# Nanobody design against a ribonuclease P protein

The target is the ribonuclease P protein component from Flavobacteriaceae: MNYRFPKEEKLKSKKCVELLFSEGAAVTKFPLRLVFIATDLPKNVPVQAGVSVAKRRFKKAVTRNHIKRLMREAYRLHKNEVFNRISTSYAFMFLYIGKQEPTFEEIDASMTRLLEKFIEKIDATNTLEN

The starting nanobody, numbered sequentially along its chain: QVQLVESGGGSVQAGGSLRLSCAASGVISKIARMGWFRQAPGKQREFVAAINIKYGSTYYADSVKGRFTITRDNAKNTMYLQMDSLKPEDTAVYYCNAVRYKRSWRVKQYWGQGTQVTVSS

Predicted starting complex, target first:
């Protein structure tokens, strides 16, 4: 099982991030929100993902970077549950929407349920019609 | 709209090779991605491999990396799955899949009828 979060799986395109926030859909499991869009990716990966923690909510960079590390850690441990189920490629942005610095256990539990909600949403809206 | 016809399935001994083909016809200009899924008896359908039409980028399930190669012939609108070093665990019905984007996260999927691959130990 591949638990790495390599460079090729990291979302870096400014244009793609703009499309995510203008046209993307979202699922939420507090304290996380996932914004996503189905899109072509030039790299040999099924998903490019990013993480975001608002500077407005957490003034210290060390705190924001710690929360981001927890989010990436939880994502890389659970991403294969998504990779095995999707039929197309996606751009993901994970947002931390909590008011307090979280534990890993809180992030991990939220990430697990959040990715399940993502699968449920795409299954409910995408058709398998001829 | 879009029809997918698989071929190339069959029986082979472990360590052998097969090449699957998927011919696409109909309104195919908006197909963004083609790929393969498989389903063994009593198991859920699982992802195998995919190729992006625009970029030619590919990705594979971990269980088939290094053994399977997906390619596409643009002139024939045909996708191939070269399956080498086959194992009994690869035994399944293999389905061709095509996807077009509609909007945001929404897609339309098309599926072939499937082709049986059986690998004997």
């Amino acid at each position: 099982m591949n638990y790495r979060f390599p460079k090729e799986e990291k979302l870096k395109s400014k244009k793609c991030v703009e499309l995510l926030f203008s046209e993307g859909a979202a699922v939420t499991k507090f304290p996380l929100r996932l914004v996503f869009i189905a899109t072509d990716l030039p790299k040999n990966v099924p998903v490019q993902a990013g993480v975001s923690v608002a500077k407005r909510r957490f003034k210290k960079a060390v705190t924001r970077n710690h929360i981001k590390r927890l989010m990436r850690e939880a994502y890389r441990l659970h991403k294969n549950e998504v990779f095995n189920r999707i039929s197309t490629s996606y751009a993901f942005m994970f947002l931390y929407i909590g008011k307090q610095e979280p534990t890993f256990e809180e992030i991990d539990a939220s990430m697990t349920r959040l990715l399940e909600k993502f699968i449920e949403k795409i299954d409910a809206t995408n058709t398998l019609e001829n | 709209q879009v029809q997918l016809v698989e071929s190339g399935g069959g029986s082979v001994q472990a360590g052998g090779s097969l090449r699957l083909s998927c011919a696409a016809s109909g309104v195919i200009s908006k197909i963004a991605r083609m790929g393969w899924f498989r389903q063994a008896p009593g198991k859920q359908r699982e992802f195998v491999a995919a190729i992006n039409i625009k970029y030619g980028s590919t990705y594979y399930a971990d269980s088939v990396k290094g053994r399977f190669t997906i390619t596409r012939d643009n002139a024939k609108n045909t996708m191939y799955l070269q399956m080498d070093s086959l194992k009994p665990e690869d035994t399944a019905v293999y389905y061709c899949n095509a996807v077009r984007y509609k909007r945001s996260w929404r897609v339309k999927q098309y599926w072939g009828q499937g082709t049986q691959v059986t690998v004997s130990s």

All structures and binding outcomes here are computed predictions, not laboratory measurements.

## S57M+T58H

Problem: What happens when these neighbouring CDR2 residues both grow?

Solution: The candidate is predicted to bind far more weakly. Binder Ser57 and Thr58 hydrogen-bond to target Leu41 and Asn44 respectively, but the new design has no reliable placement. Larger side chains may crowd this target loop. The starting design remains the current lead.

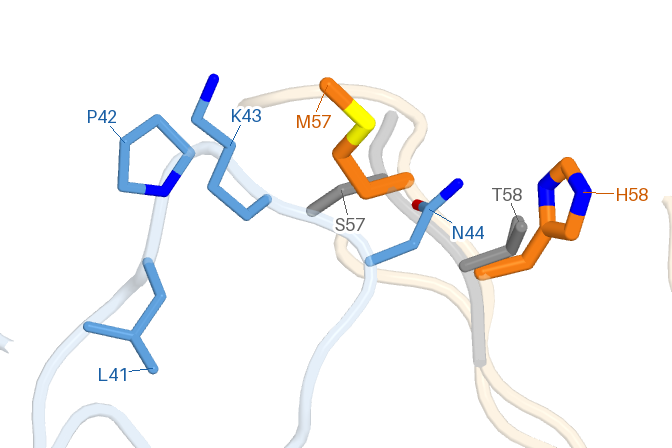
S57M+T58H near target Leu41 to Asn44, with old side chains gray, new ones orange and target residues blue. Here and below, any dashes link polar atoms that lie close in one sampled model; the text counts only contacts that most of the models share.

## K54Q+S57T+T58D+S104M

Problem: How do three CDR2 swaps fare alongside a CDR3 methionine?

Solution: They are expected to hurt badly and are dropped. In the lead, Lys54 rests against target Asp40 and Ser104 bonds to the backbone of target Glu23 and Ala38. Removing a positive charge and adding a negative one near Asp40 may be unfavourable, but no dependable complex emerges to check.

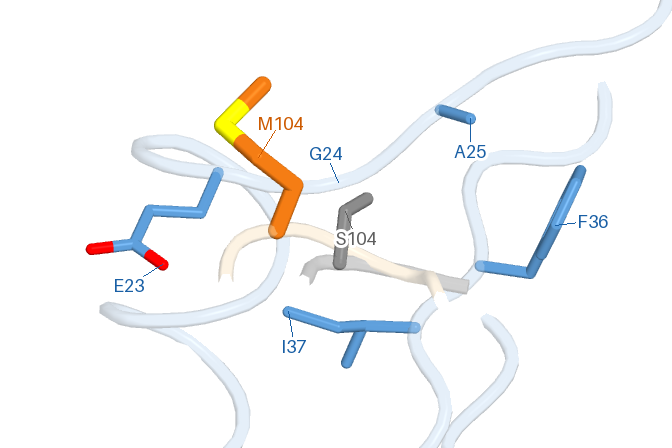
S104M near target Glu23, Phe36 and Ile37.

## N52S+Y59E+V99N+Q109F

Problem: What about changing CDR2 and both ends of CDR3?

Solution: Predicted binding weakens sharply, so the lead stays. Its Asn52 and Gln109 hydrogen-bond to target Asp40 and Ser87, while Tyr59 covers target Val45 and Pro46. Phenylalanine lacks a polar tip and glutamate is a poor nonpolar cover, though the uncertain structure singles out neither.

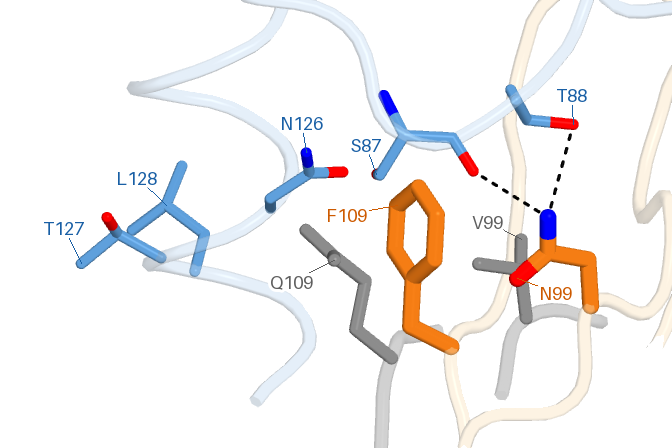
Q109F+V99N near target Ser87, Thr88 and Asn126.

## W105E+K108R

Problem: Can CDR3 trade tryptophan for glutamate, and lysine for arginine?

Solution: The pair is predicted to be very harmful and is discarded, with no convincing binding mode. Binder Trp105 lies against target Ala25, Phe36, Lys121, Ile122 and Thr125, a largely nonpolar patch that probably suits glutamate poorly. Arginine keeps the charge that Lys108 offers target Glu129.

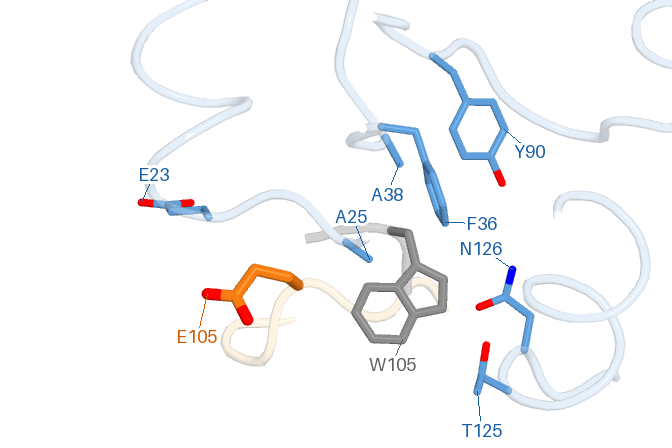
W105E laid onto the earlier design's pose, near target Ala25, Phe36 and Thr125.

## A32S+S57N+Y101F+K108E

Problem: What follows from swaps in all three loops, including a charge reversal?

Solution: They are predicted to be harmless, and the lead is unchanged. Binder Asn57 bonds to the backbone of target Lys43 as well as Leu41. Phe101 keeps tyrosine's packing without its hydrogen bonds, and Glu108 gives up the salt bridge to target Glu129. Gains and losses may cancel.

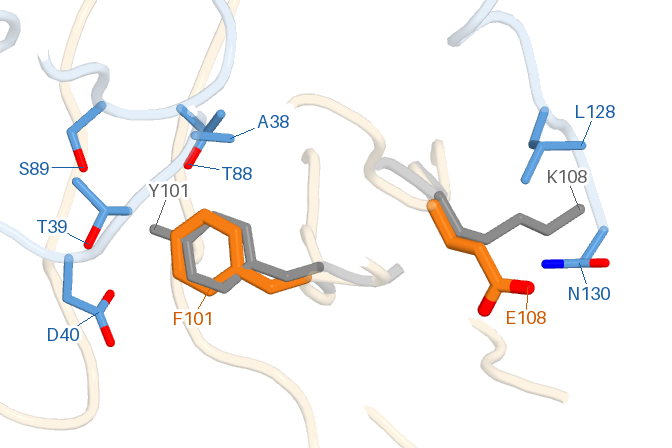
Y101F+K108E near target Thr39, Asp40, Thr88 and Leu128.

## A32S+Y55L+S57N+Y101I

Problem: What if A32S and S57N accompany two aliphatic replacements for tyrosine?

Solution: This candidate is predicted to bind more tightly and becomes the current lead. Binder Asn57 again reaches the target's Lys43 backbone, while Ser32 only grazes target Asp40. Leu55 loosens its hold on target Asp40 to Pro42, and Ile101 packs against target Ala38 and Thr39 without hydrogen bonds. These mostly thinner contacts do not explain the gain.

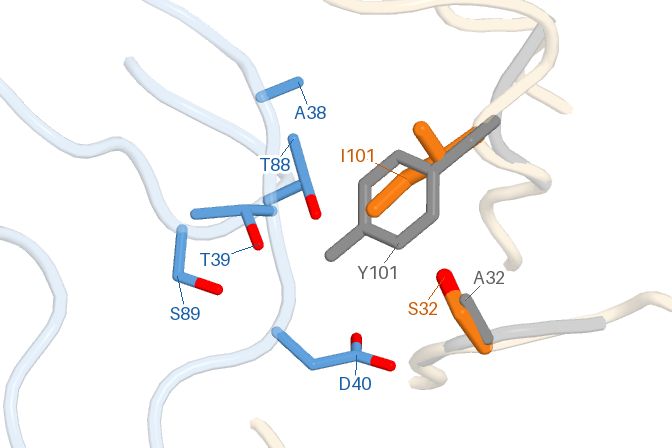
Y101I+A32S near target Ala38, Thr39, Asp40 and Thr88.

## I28T+L55Y+S104G+Q109N

Problem: How does restoring Tyr55 go with smaller residues in CDR1 and CDR3?

Solution: The set is expected to help and is carried forward. Binder Tyr55 again covers target Asp40 to Pro42. Asn109 keeps the bond to target Ser87 and adds a backbone bond to target Asn130. Gly104 loses target Glu23 but still pairs with the Ala38 backbone, and Thr28 makes no lasting contact. No swap earns the credit alone.

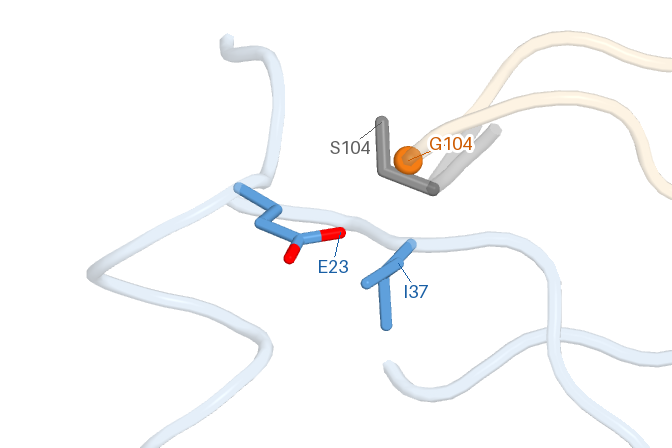
S104G near target Glu23 and Ile37.

## Y59F+V99I+I101L+N109D

Problem: What do four chemically modest swaps in CDR2 and CDR3 do?

Solution: They are predicted to weaken binding greatly and are left behind. The lead's Val99 and Asn109 both meet target Ser87, so extra bulk or charge there could interfere. With no trustworthy complex, that remains a guess.

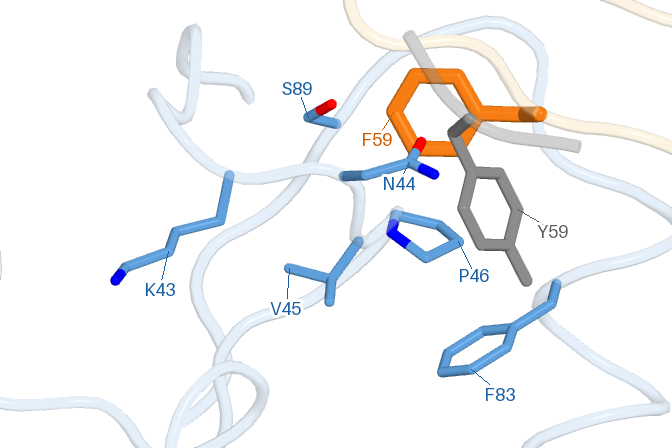
Y59F near target Asn44, Val45 and Pro46.

## T58N+N97K+G104R+V107I

Problem: Can CDR3 take added bulk and positive charge while CDR2 changes too?

Solution: Much weaker binding is predicted, and the lead stands. Its Thr58 and Gly104 use their backbones to bond with target Asn44 and Ala38, while Asn97 and Val107 just brush target Ser87. The candidate has no settled position, leaving the cause unclear.

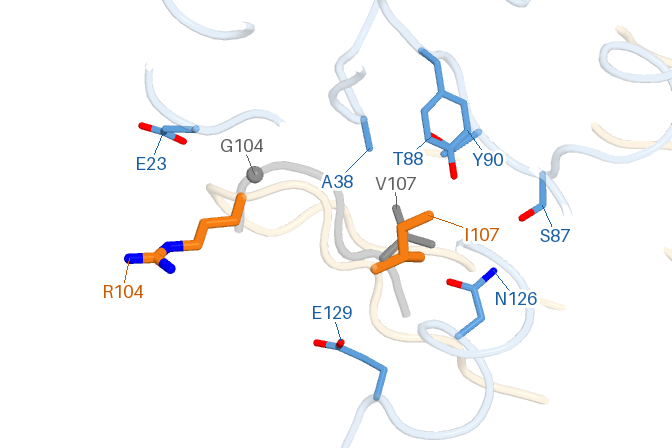
V107I+G104R near target Glu23, Ala38, Tyr90 and Asn126.

## K102R+V107T

Problem: What do arginine and a new hydroxyl bring to CDR3?

Solution: Predicted binding hardly moves, so neither is kept. Binder Arg102 loses lysine's salt bridge to target Glu129, while Thr107 gains a hydrogen bond to target Asn126. One may offset the other.

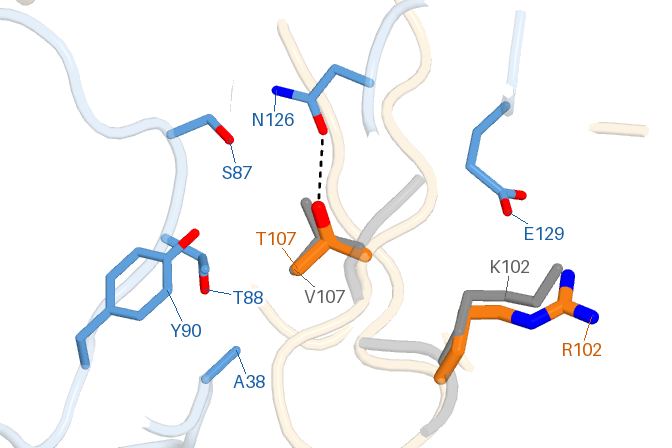
V107T+K102R near target Asn126 and Glu129.

## V99A+K108R

Problem: What if one CDR3 side chain shrinks and another lengthens?

Solution: The pair is predicted to strengthen binding, giving a new lead. Binder Ala99 still touches target Ser87 but leaves Thr88, which binder Val107 now meets. Arg108 keeps the bond to target Glu129's backbone and also lies against that residue. Binder Arg33 shifts a backbone bond from target Thr88 to Ile86, suggesting the loops settle differently.

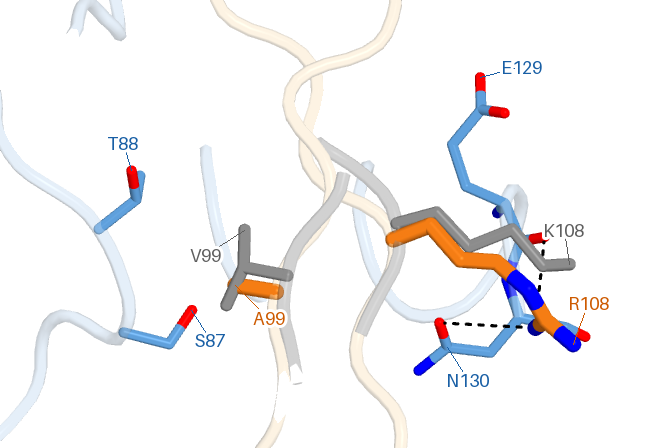
K108R+V99A near target Ser87, Thr88 and Glu129.

## K30D+R103G

Problem: Does removing positive charge from CDR1 and CDR3 matter?

Solution: The swaps are predicted to be harmless but are not adopted. Neither binder position holds the target before or after, which probably explains the tolerance.

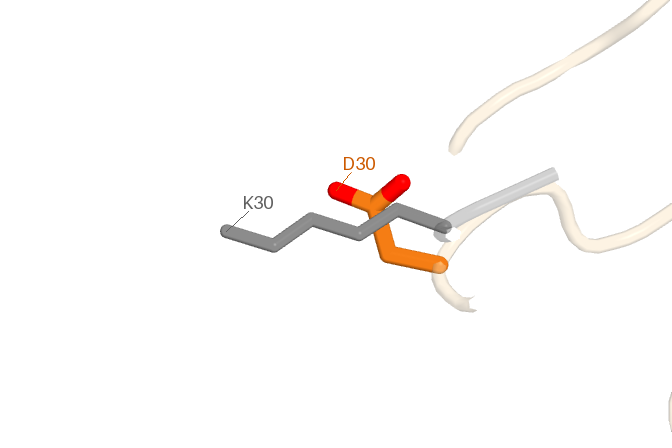
K30D, with no target residue close enough to draw.

## R33K+Y59H+G104V+N109K

Problem: How do swaps at contact positions in all three loops fare?

Solution: They are expected to hurt severely, so the lead remains. Binder Lys33 loses arginine's bonds to the backbone of target Ile86 and Ser87, bonding to Ser89 instead. Lys109 also stops bonding to Ser87, and His59 retains only target Pro46. Val104's new packing against target Glu23 and Ile37 apparently cannot compensate.

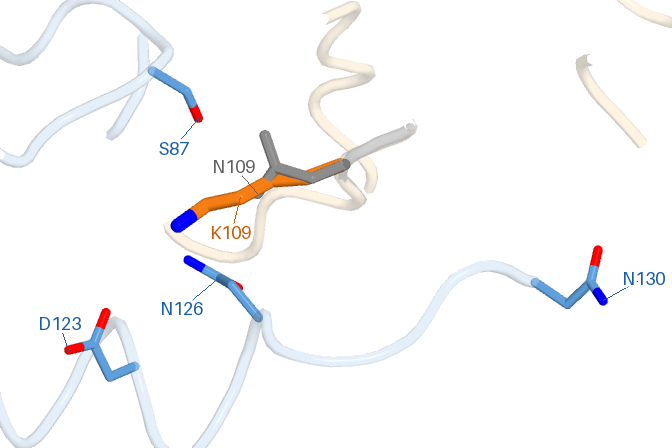
N109K near target Ser87, Asn126 and Asn130.

## K102L+R103G

Problem: What if two adjacent CDR3 residues lose their charges?

Solution: No real change in binding is predicted, and the lead holds. Binder Leu102 forfeits the salt bridge to target Glu129, and Gly103 only skims target Glu23. That bridge seems dispensable.

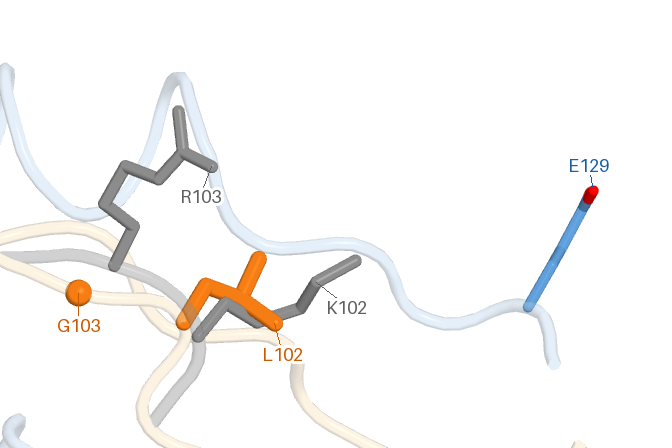
K102L+R103G near target Glu129.

## S32E+R33S+Y55S+Y59F

Problem: What happens when serines replace large CDR1 and CDR2 residues amid other swaps?

Solution: The set is expected to be neutral and is not kept. Binder Ser33 hydrogen-bonds to target Ser87 and Thr88, and Ser55 to target Asp40, perhaps making up for lost packing. Phe59 still covers target Val45 and Pro46, while Glu32 has no stable partner.

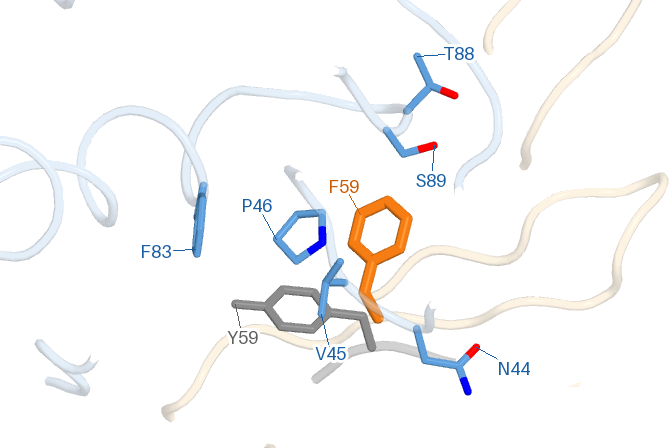
Y59F near target Val45, Pro46, Thr88 and Ser89.

## S32N+Y59F+G104Y+N109T

Problem: How does a ring at CDR3 position 104 fare with three subtler swaps?

Solution: Predicted binding is about level, leaving the lead in place. Binder Tyr104 meets target Leu19 and Glu23 and keeps the Ala38 backbone bond, so bulk can fit here. Asn32 bonds to target Asp40, and Phe59 stays on target Pro46. Thr109 loses the bond to target Ser87, but binder Asn97 supplies one.

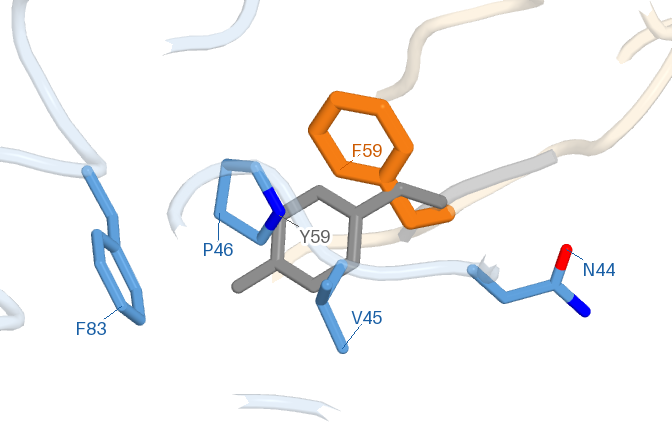
Y59F near target Asn44, Val45 and Pro46.

## What this target wants

The best design comes from the V99A+K108R candidate and is predicted to bind far more tightly than the start. It carries I28T+A32S+S57N+V99A+Y101I+S104G+K108R+Q109N.

Its sequence: QVQLVESGGGSVQAGGSLRLSCAASGVTSKISRMGWFRQAPGKQREFVAAINIKYGNTYYADSVKGRFTITRDNAKNTMYLQMDSLKPEDTAVYYCNAARIKRGWRVRNYWGQGTQVTVSS

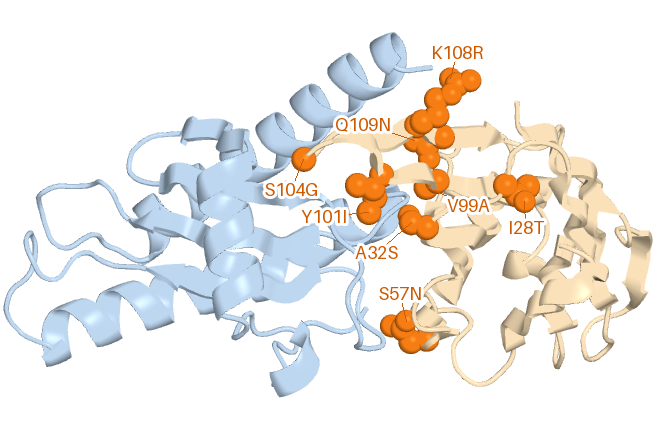
The final complex, with the target pale blue, the binder pale orange and side chains that differ from the start as orange spheres.

The predictions favour a CDR2 that follows target Asp40 to Pro46, with hydrogen bonding from binder Asn52, Asn57 and Thr58 and an aromatic ring at 59. Around target Ser87, they favour hydrogen-bonding side chains at binder 33 and 109 and a small one at 99. Elsewhere in CDR3, they favour nonpolar Ile101, a backbone bond from 104 to target Ala38, Trp105 on the patch around target Phe36, and Arg108 against target Glu129. Binder positions 30, 102 and 103 appear forgiving.

The predictions discourage glutamate at binder 105, replacing Thr58, and phenylalanine or a charged residue at 109. Each appears only alongside other swaps, so these warnings are inferences.